Mutating a minibinder against a Bradyrhizobium histidine kinase

A tyrosine stood out in the target's largely helical binding site, with loop and helix residues of the binder gathered around it. The target was a Bradyrhizobium histidine kinase, possibly a single domain of it, and the binder was an 87-residue miniprotein. All structures and binding effects here were computed rather than measured, and may be mistaken.

Target: MSSLLQELPPSVRPASSAAEVTVPLIAGPQRDLLCTLSYIYLACGQPDRALALLRLVERDVENDIGFLRVLAYALIAAEDGLEAIRVIERLQELDGSANARAPLLLMRSHALRLTGHLGEARECFRAFTAARRQAEGDAS

Starting binder: MSFSDLFDLGDPEAPKYFLRGGRSIRLYEKLRNLDDDDDVEVLEEIIDLIERLAEKEEDGKVKKIALEIAEDLRRDIKNYFRRKRRR

Modelled complex:
Amino acid sequence: MSSLLQELPPSVRPASSAAEVTVPLIAGPQRDLLCTLSYIYLACGQPDRALALLRLVERDVENDIGFLRVLAYALIAAEDGLEAIRVIERLQELDGSANARAPLLLMRSHALRLTGHLGEARECFRAFTAARRQAEGDAS
Amino acid sequence: MSFSDLFDLGDPEAPKYFLRGGRSIRLYEKLRNLDDDDDVEVLEEIIDLIERLAEKEEDGKVKKIALEIAEDLRRDIKNYFRRKRRR
């Protein structure tokens, strides 16, 4: 008879501790459906609809790079520069891929313009063109 | 030059950055066209998902827009079957 099991901290139940971090509202394939539909609304010039769909699951996807990319675009298109900057900064922390640098600089330049930081926006755009040019040079 | 000009949404390369992998790109193509019953089945799945999530949503503006989307998508399905019946 082991009274130790009853005295152990909840963390001794490791499967539940992993599940307790977050229980997603939706599975990954369902998240992809929402992101895809959101992207369609962005393509149709309806950013407020795209953003509403993304906000339905926003709490579940804090570290999903693909979701955050669509969210950043939706925020810029909806002219919410402050939140867009925060999302872009999270993307920069999470996504170290070389393919991500130029697109993130472009999005950041637009977000900075939306907040009135025009000097920083211009500097960011110059960094974007340099990054794009370097990527094209490496391919040739 | 505007943001949308640099990320031309008609450019076939833009979906590759924003959508996760080829499966999502193919899903994007299916949902834009609504050409057959398989497309309708996918659309019905996303409508049910939106309605379930909106039911739990506390932000009234987000909830309202989400339910309007679901209503509009159901109308698209009705139009698909009306068009298919007319031939």

The binder's N-terminal loop and first helix lay over target Y39, R69, Y73 and P103. Its second helix followed target L33, T36 and I40, and its last two helices covered the patch around target A52 and L56. Each mutant was made from the best binder so far, called the template.

1. Versus the template, the F3Y+E68F mutant was probably an equally good binder. F3, in the N-terminal loop, had rested against target Y73, L106, M107 and H110, whereas the tyrosine found no stable partner. F68 leaned on target R49, which the glutamate had only grazed. The starting binder remained the template.

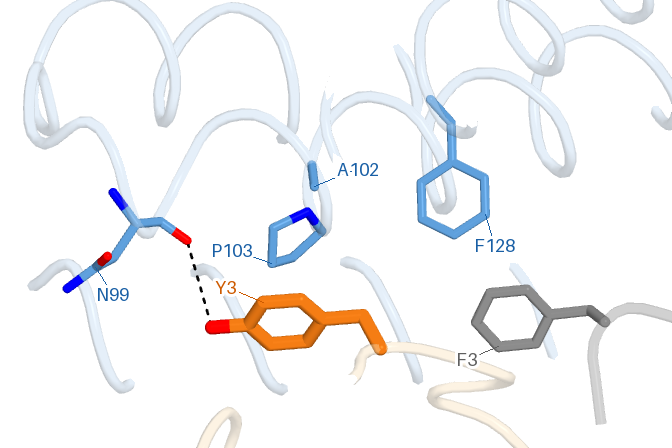
F3Y near target N99, P103 and F128, with the old binder overlaid on the new pose, the old side chain gray, the new one orange and target residues blue. Here and below, any dashes link polar atoms that lie close in one sampled model; some don't hold up in repeat predictions, and the text doesn't count them.

2. Relative to the template, L9F+A66R made a far poorer predicted binder and was dropped. F9 kept the leucine's contacts with target Y39, A43 and Y73 and added L42. In the fourth helix, R66 hydrogen-bonded to the backbone of target A52, but nearby binder L53, E57 and V62 each lost a contact. The long arginine may have crowded a spot suited to alanine, though it was not tested alone.

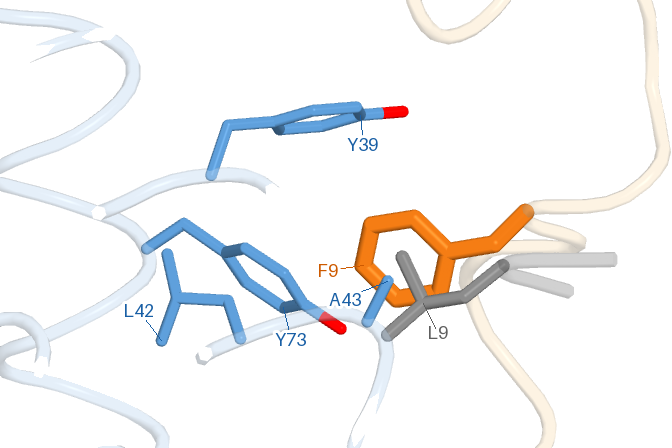
L9F with target Y39, L42, A43 and Y73.

3. My guess was that S24A+E45Q+E68N left binding unchanged, so the template stayed. The pose shifted, with A24 settling against target Y39, Q45 leaving target L33 and N68 hydrogen-bonding to target R49. Binder Y17 lost its backbone hydrogen bond to target R69, so gains and losses may have cancelled.

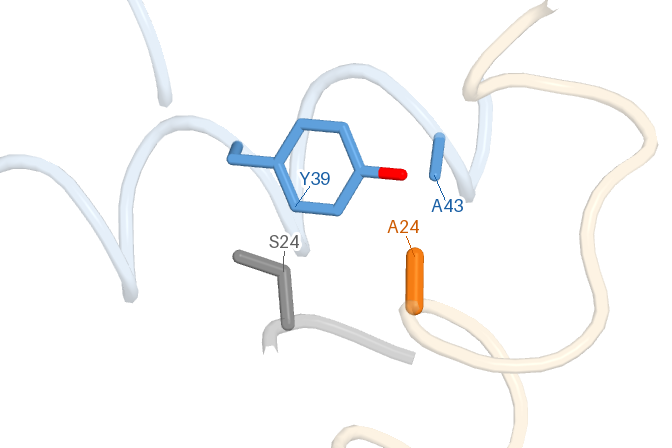
S24A with target Y39 and A43, the old binder overlaid on the new pose.

4. Adding R20K+L27V was expected to make binding no different, and neither mutation was kept. The loop lysine preserved the arginine's salt bridges to target D32 and D64, along with its uncomfortable proximity to target R31. V27, though shorter than leucine, still reached target L33 and T36.

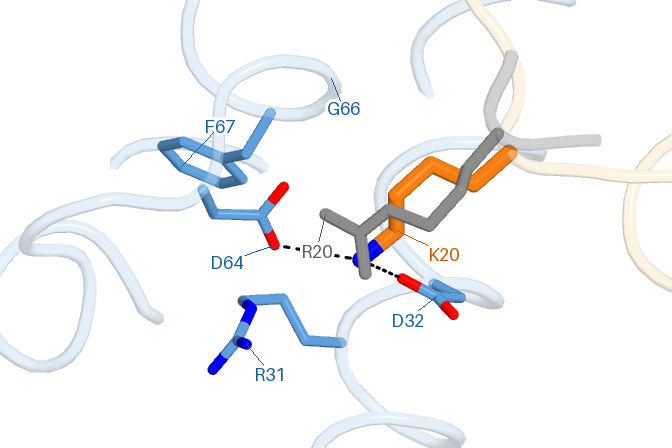
R20K with target R31, D32 and D64.

5. P15M+Y17L+F18Y left the predicted hold on the target about as it was, and the template stood. The first helix found a new seat: M15 moved from target Y39 to P103 and L106, and L17 disengaged. Y18 took over the backbone hydrogen bond to target R69 and the packing on P103 and M107, and also hydrogen-bonded to D95. One aromatic residue apparently stood in for the other.

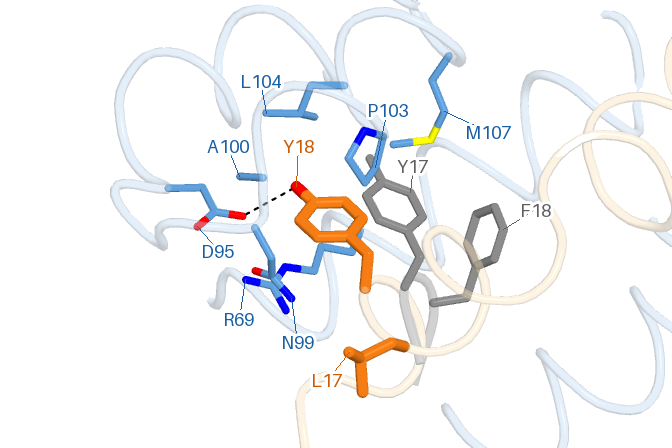
F18Y+Y17L with target R69, D95, P103 and M107, the old binder overlaid on the new pose.

6. The A14V+Y28F mutant probably bound as well as the template and did not replace it. Position 14 still only brushed target Y39. F28 covered target Y39 and I40 as the tyrosine had, suggesting that the hydroxyl contributed little.

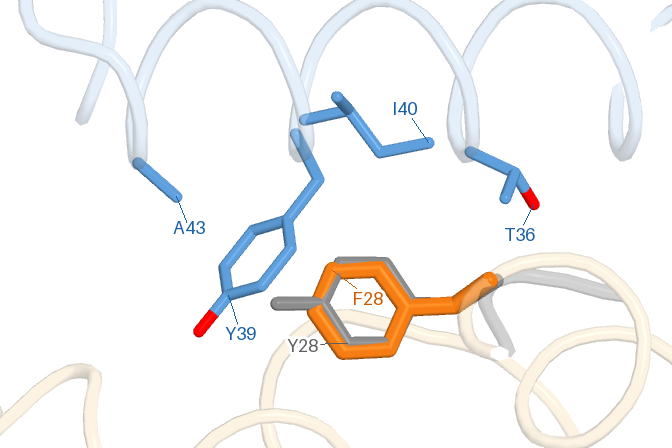
Y28F with target T36, Y39, I40 and A43.

7. M1L+I50L+E57D gave an equivalent binder in the prediction and was set aside. The first residue remained peripheral, and the shorter D57 still met target L56. In the third helix, L50 traded target L53 for L34, which binder I46 let go, so the hydrophobic packing seemed merely to be redistributed.

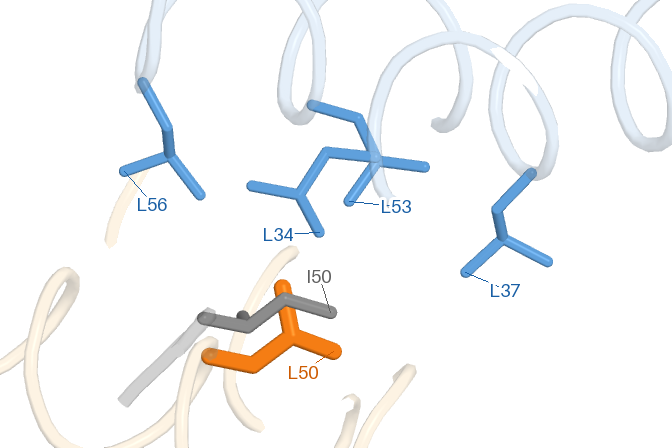
I50L with target L34, L37, L53 and L56.

8. I expected F3I+F7V to leave binding much the same, and the template was retained. I3 held only target H110 of the phenylalanine's partners, and V7 moved from target P103 and L106 to Y73. Losing both rings at no apparent cost suggested an adaptable loop.

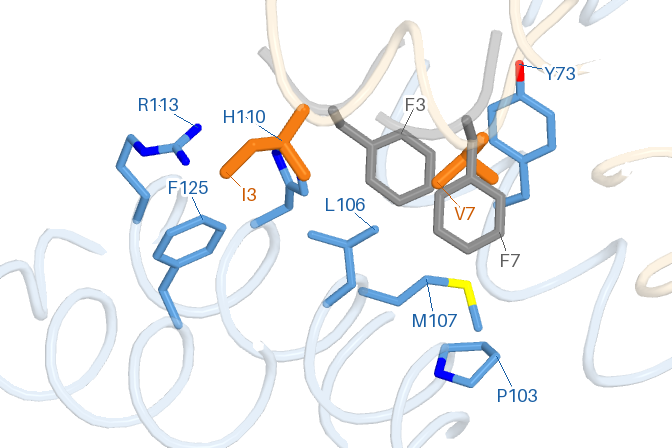
F3I+F7V with target Y73, P103, L106, M107 and H110.

9. Adding Y28L+D72E made no real difference to modelled binding, so it was not carried forward. L28 kept target Y39 and I40 and picked up T36, implying that a nonpolar side chain sufficed without a ring. E72, longer by one methylene, preserved the fourth helix's salt bridge to target R49.

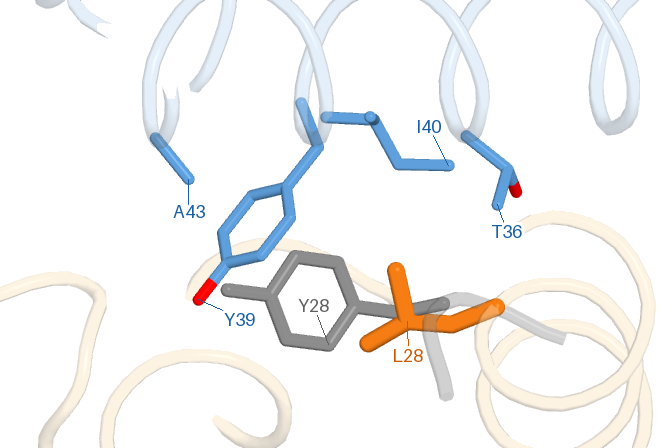
Y28L with target T36, Y39 and I40.

10. L27Q+Y28R+A66Y left the predicted hold far looser and was discarded. The polar Q27 and R28 only skimmed the target's L33 to I40 stretch, where their predecessors had packed, and the pose shifted. Y66 hydrogen-bonded to the backbone of target A52, as the arginine had. Lost hydrophobic cover, bulk at position 66, or both could have been responsible.

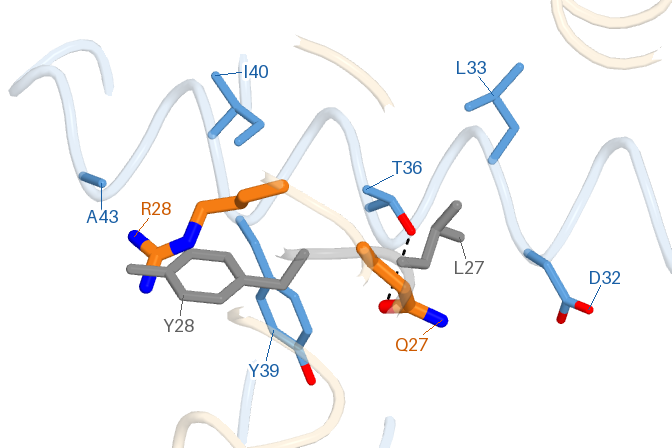
L27Q+Y28R with target L33, T36, Y39 and I40.

11. Versus the template, the F3Y+L9T mutant was probably just as good a binder, and nothing was adopted. Y3 swung away to target R132, while binder F7 stepped in at target H110. T9 kept target A43 but lost Y39 and Y73, so the leucine's broad packing seemed dispensable.

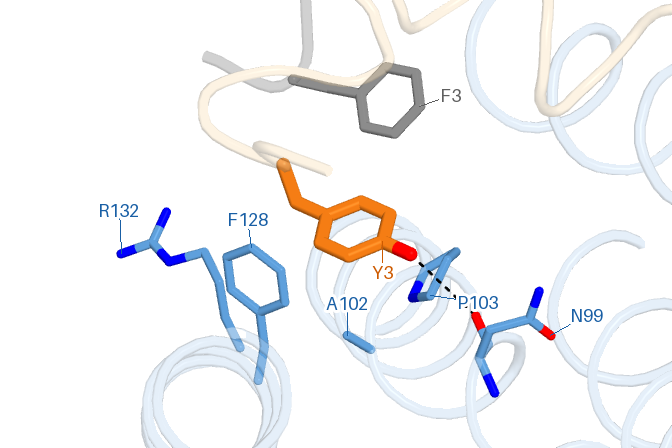
F3Y with target P103, F128 and R132, the old binder overlaid on the new pose.

12. Y17W+L27Y made a better predicted binder, which became the template. W17 retained the backbone hydrogen bond to target R69 and laid its larger ring against R69, P103 and M107. Y27 kept target L33 and T36 and extended to D32, with which binder R23 now formed a salt bridge. Broader aromatic cover plausibly helped, but the credit could not be divided between the two mutations.

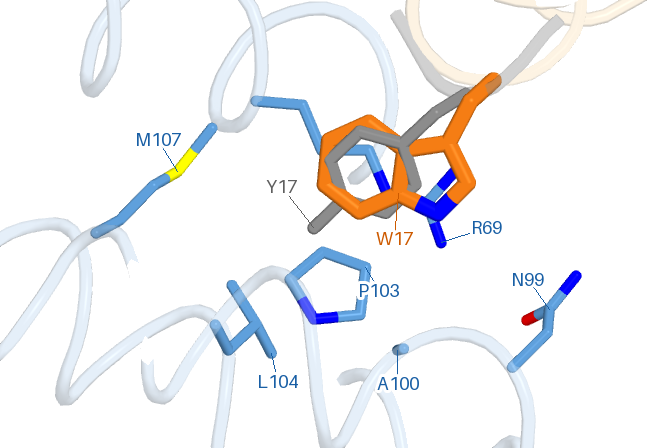
Y17W with target R69, P103 and M107.

13. My guess was that F3S+L9P+F18Y strengthened binding, and this mutant became the next template. S3 left the surface, and binder F7 moved from target P103 to I76 and H110, where F3 had been. P9 touched only target A43, while Y18 kept the phenylalanine's partners, target Y39, R69, V70, Y73 and M107. These contacts did not explain the gain, though proline might have stiffened the loop.

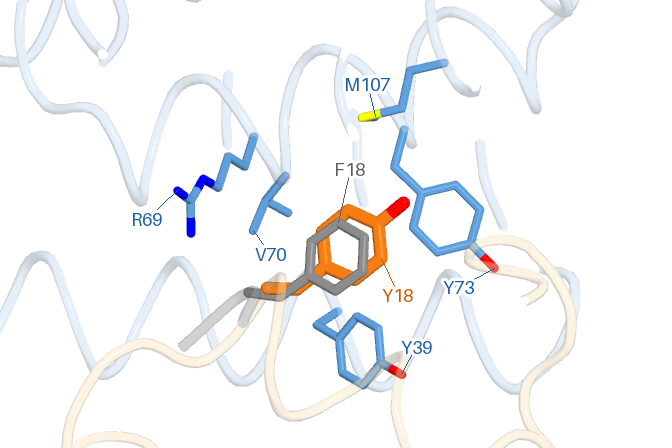
F18Y with target Y39, R69, V70, Y73 and M107.

14. Adding Y27R+I50L+D72P was predicted to make binding far weaker, and the template stayed. No reliable pose emerged, so new contacts could not be read. I50L had been tolerated earlier, which cast suspicion on the others. Arginine removed the ring that had covered target L33 and T36, while proline removed the charge paired with target R49 and may have disrupted the fourth helix.

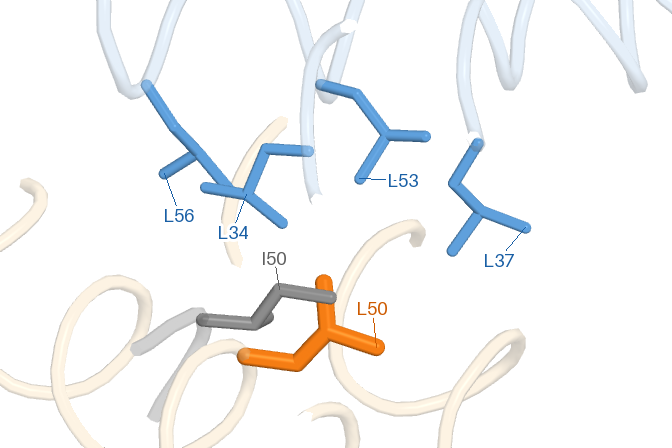
I50L with target L34, L37, L53 and L56.

15. W17F+Y18F left the modelled hold as it was and was not kept. F17 preserved the backbone hydrogen bond and the packing on target R69 and P103, but no longer reached A100, L104 or M107. F18 matched the tyrosine's contacts. Neither the indole nor the hydroxyl appeared essential.

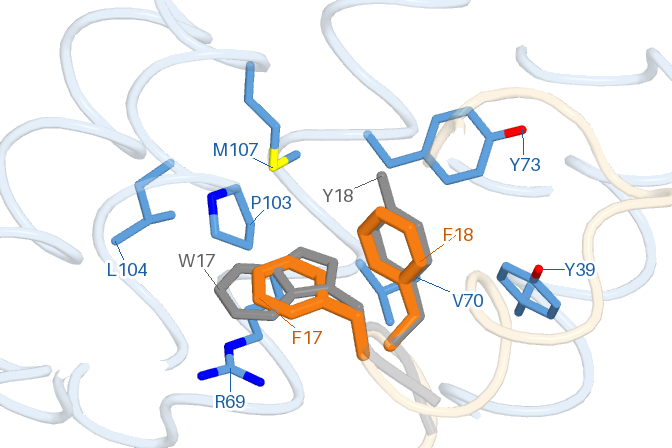
Y18F+W17F with target Y39, R69, Y73, P103 and M107.

16. Versus the template, the L6K+Y27L+L49F mutant was probably much the weaker binder, and it was dropped. K6 abandoned the nonpolar target P103 and L106. F49 added target L34 and V57 to I26 and Q30, but the pose shifted and L27 lost its footing. Leucine had packed well at position 27 in the starting binder, so the loop charge or the bulkier third helix may have contributed.

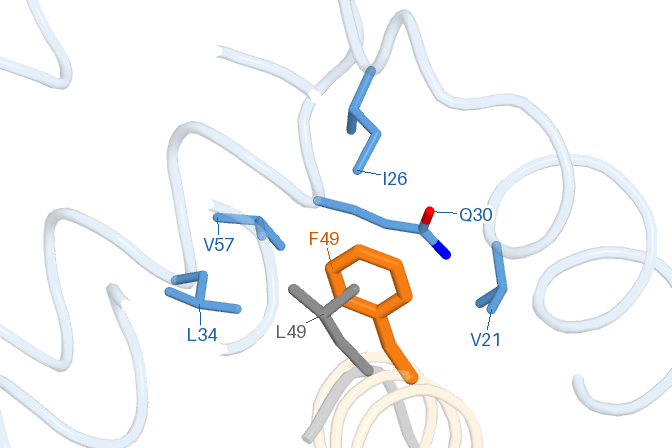
L49F with target I26, Q30, L34 and V57, the old binder overlaid on the new pose.

17. Relative to the template, W17Y+L53I+I65Q made a far poorer predicted binder and was also discarded. Y17 gained a hydrogen bond to target R69 but covered less surface, much like the tolerated F17. The β-branched I53 lost target L25 and V57, and the polar Q65 kept target A52 but lost R49. I suspected this thinner packing in the last two helices, although no mutation was isolated.

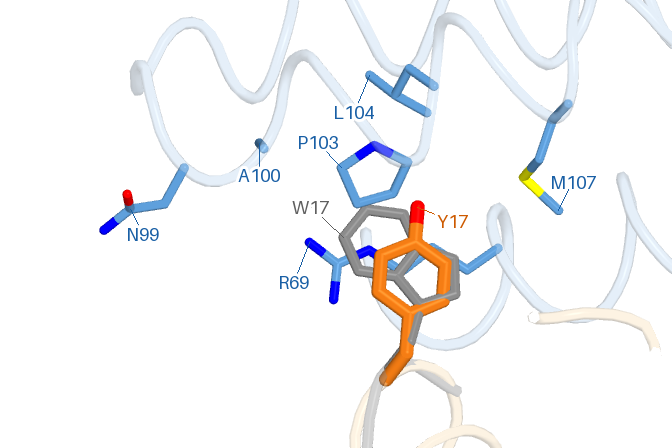
W17Y with target R69, A100, P103, L104 and M107.

The best design was mutant 13, carrying F3S+L9P+Y17W+F18Y+L27Y. It had a confidently modelled interface and was predicted to bind far better than the starting binder.

Final binder: MSSSDLFDPGDPEAPKWYLRGGRSIRYYEKLRNLDDDDDVEVLEEIIDLIERLAEKEEDGKVKKIALEIAEDLRRDIKNYFRRKRRR

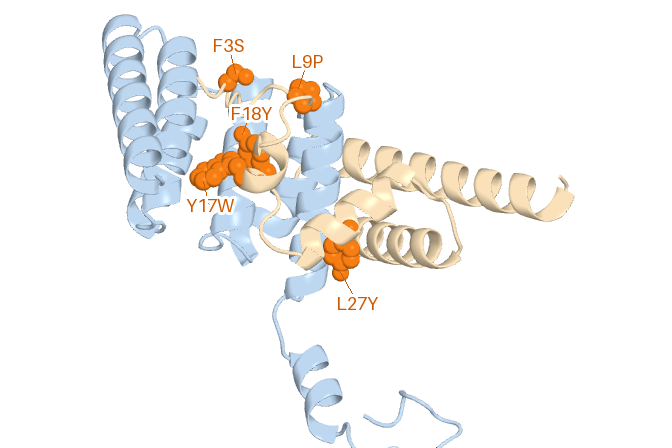
The final complex, with the target pale blue, the binder pale orange and the side chains that differ from the start as orange spheres.

For this target, the predictions favored aromatic residues at binder positions 17 and 18, spanning target Y39, R69, Y73, P103 and M107, with a backbone hydrogen bond to R69. They favored tyrosine at 27 over target D32, L33 and T36, and an aromatic residue or leucine at 28 against target Y39 and I40. The loop tolerated small side chains at 3 and 9, with L6 and F7 supplying most of its packing. In the last two helices, the favored arrangement kept L49, L53, I65 and a small A66 around the target's I26, A52 and L56, with an acid at 72 facing target R49.

The changes to avoid, each seen only in combination, were polar or charged residues at 6, 27, 28 and 65, extra bulk at 49 or 66, β-branching at 53 and proline at 72. New hydrogen bonds did not rescue predicted binding in mutants that had lost nonpolar packing.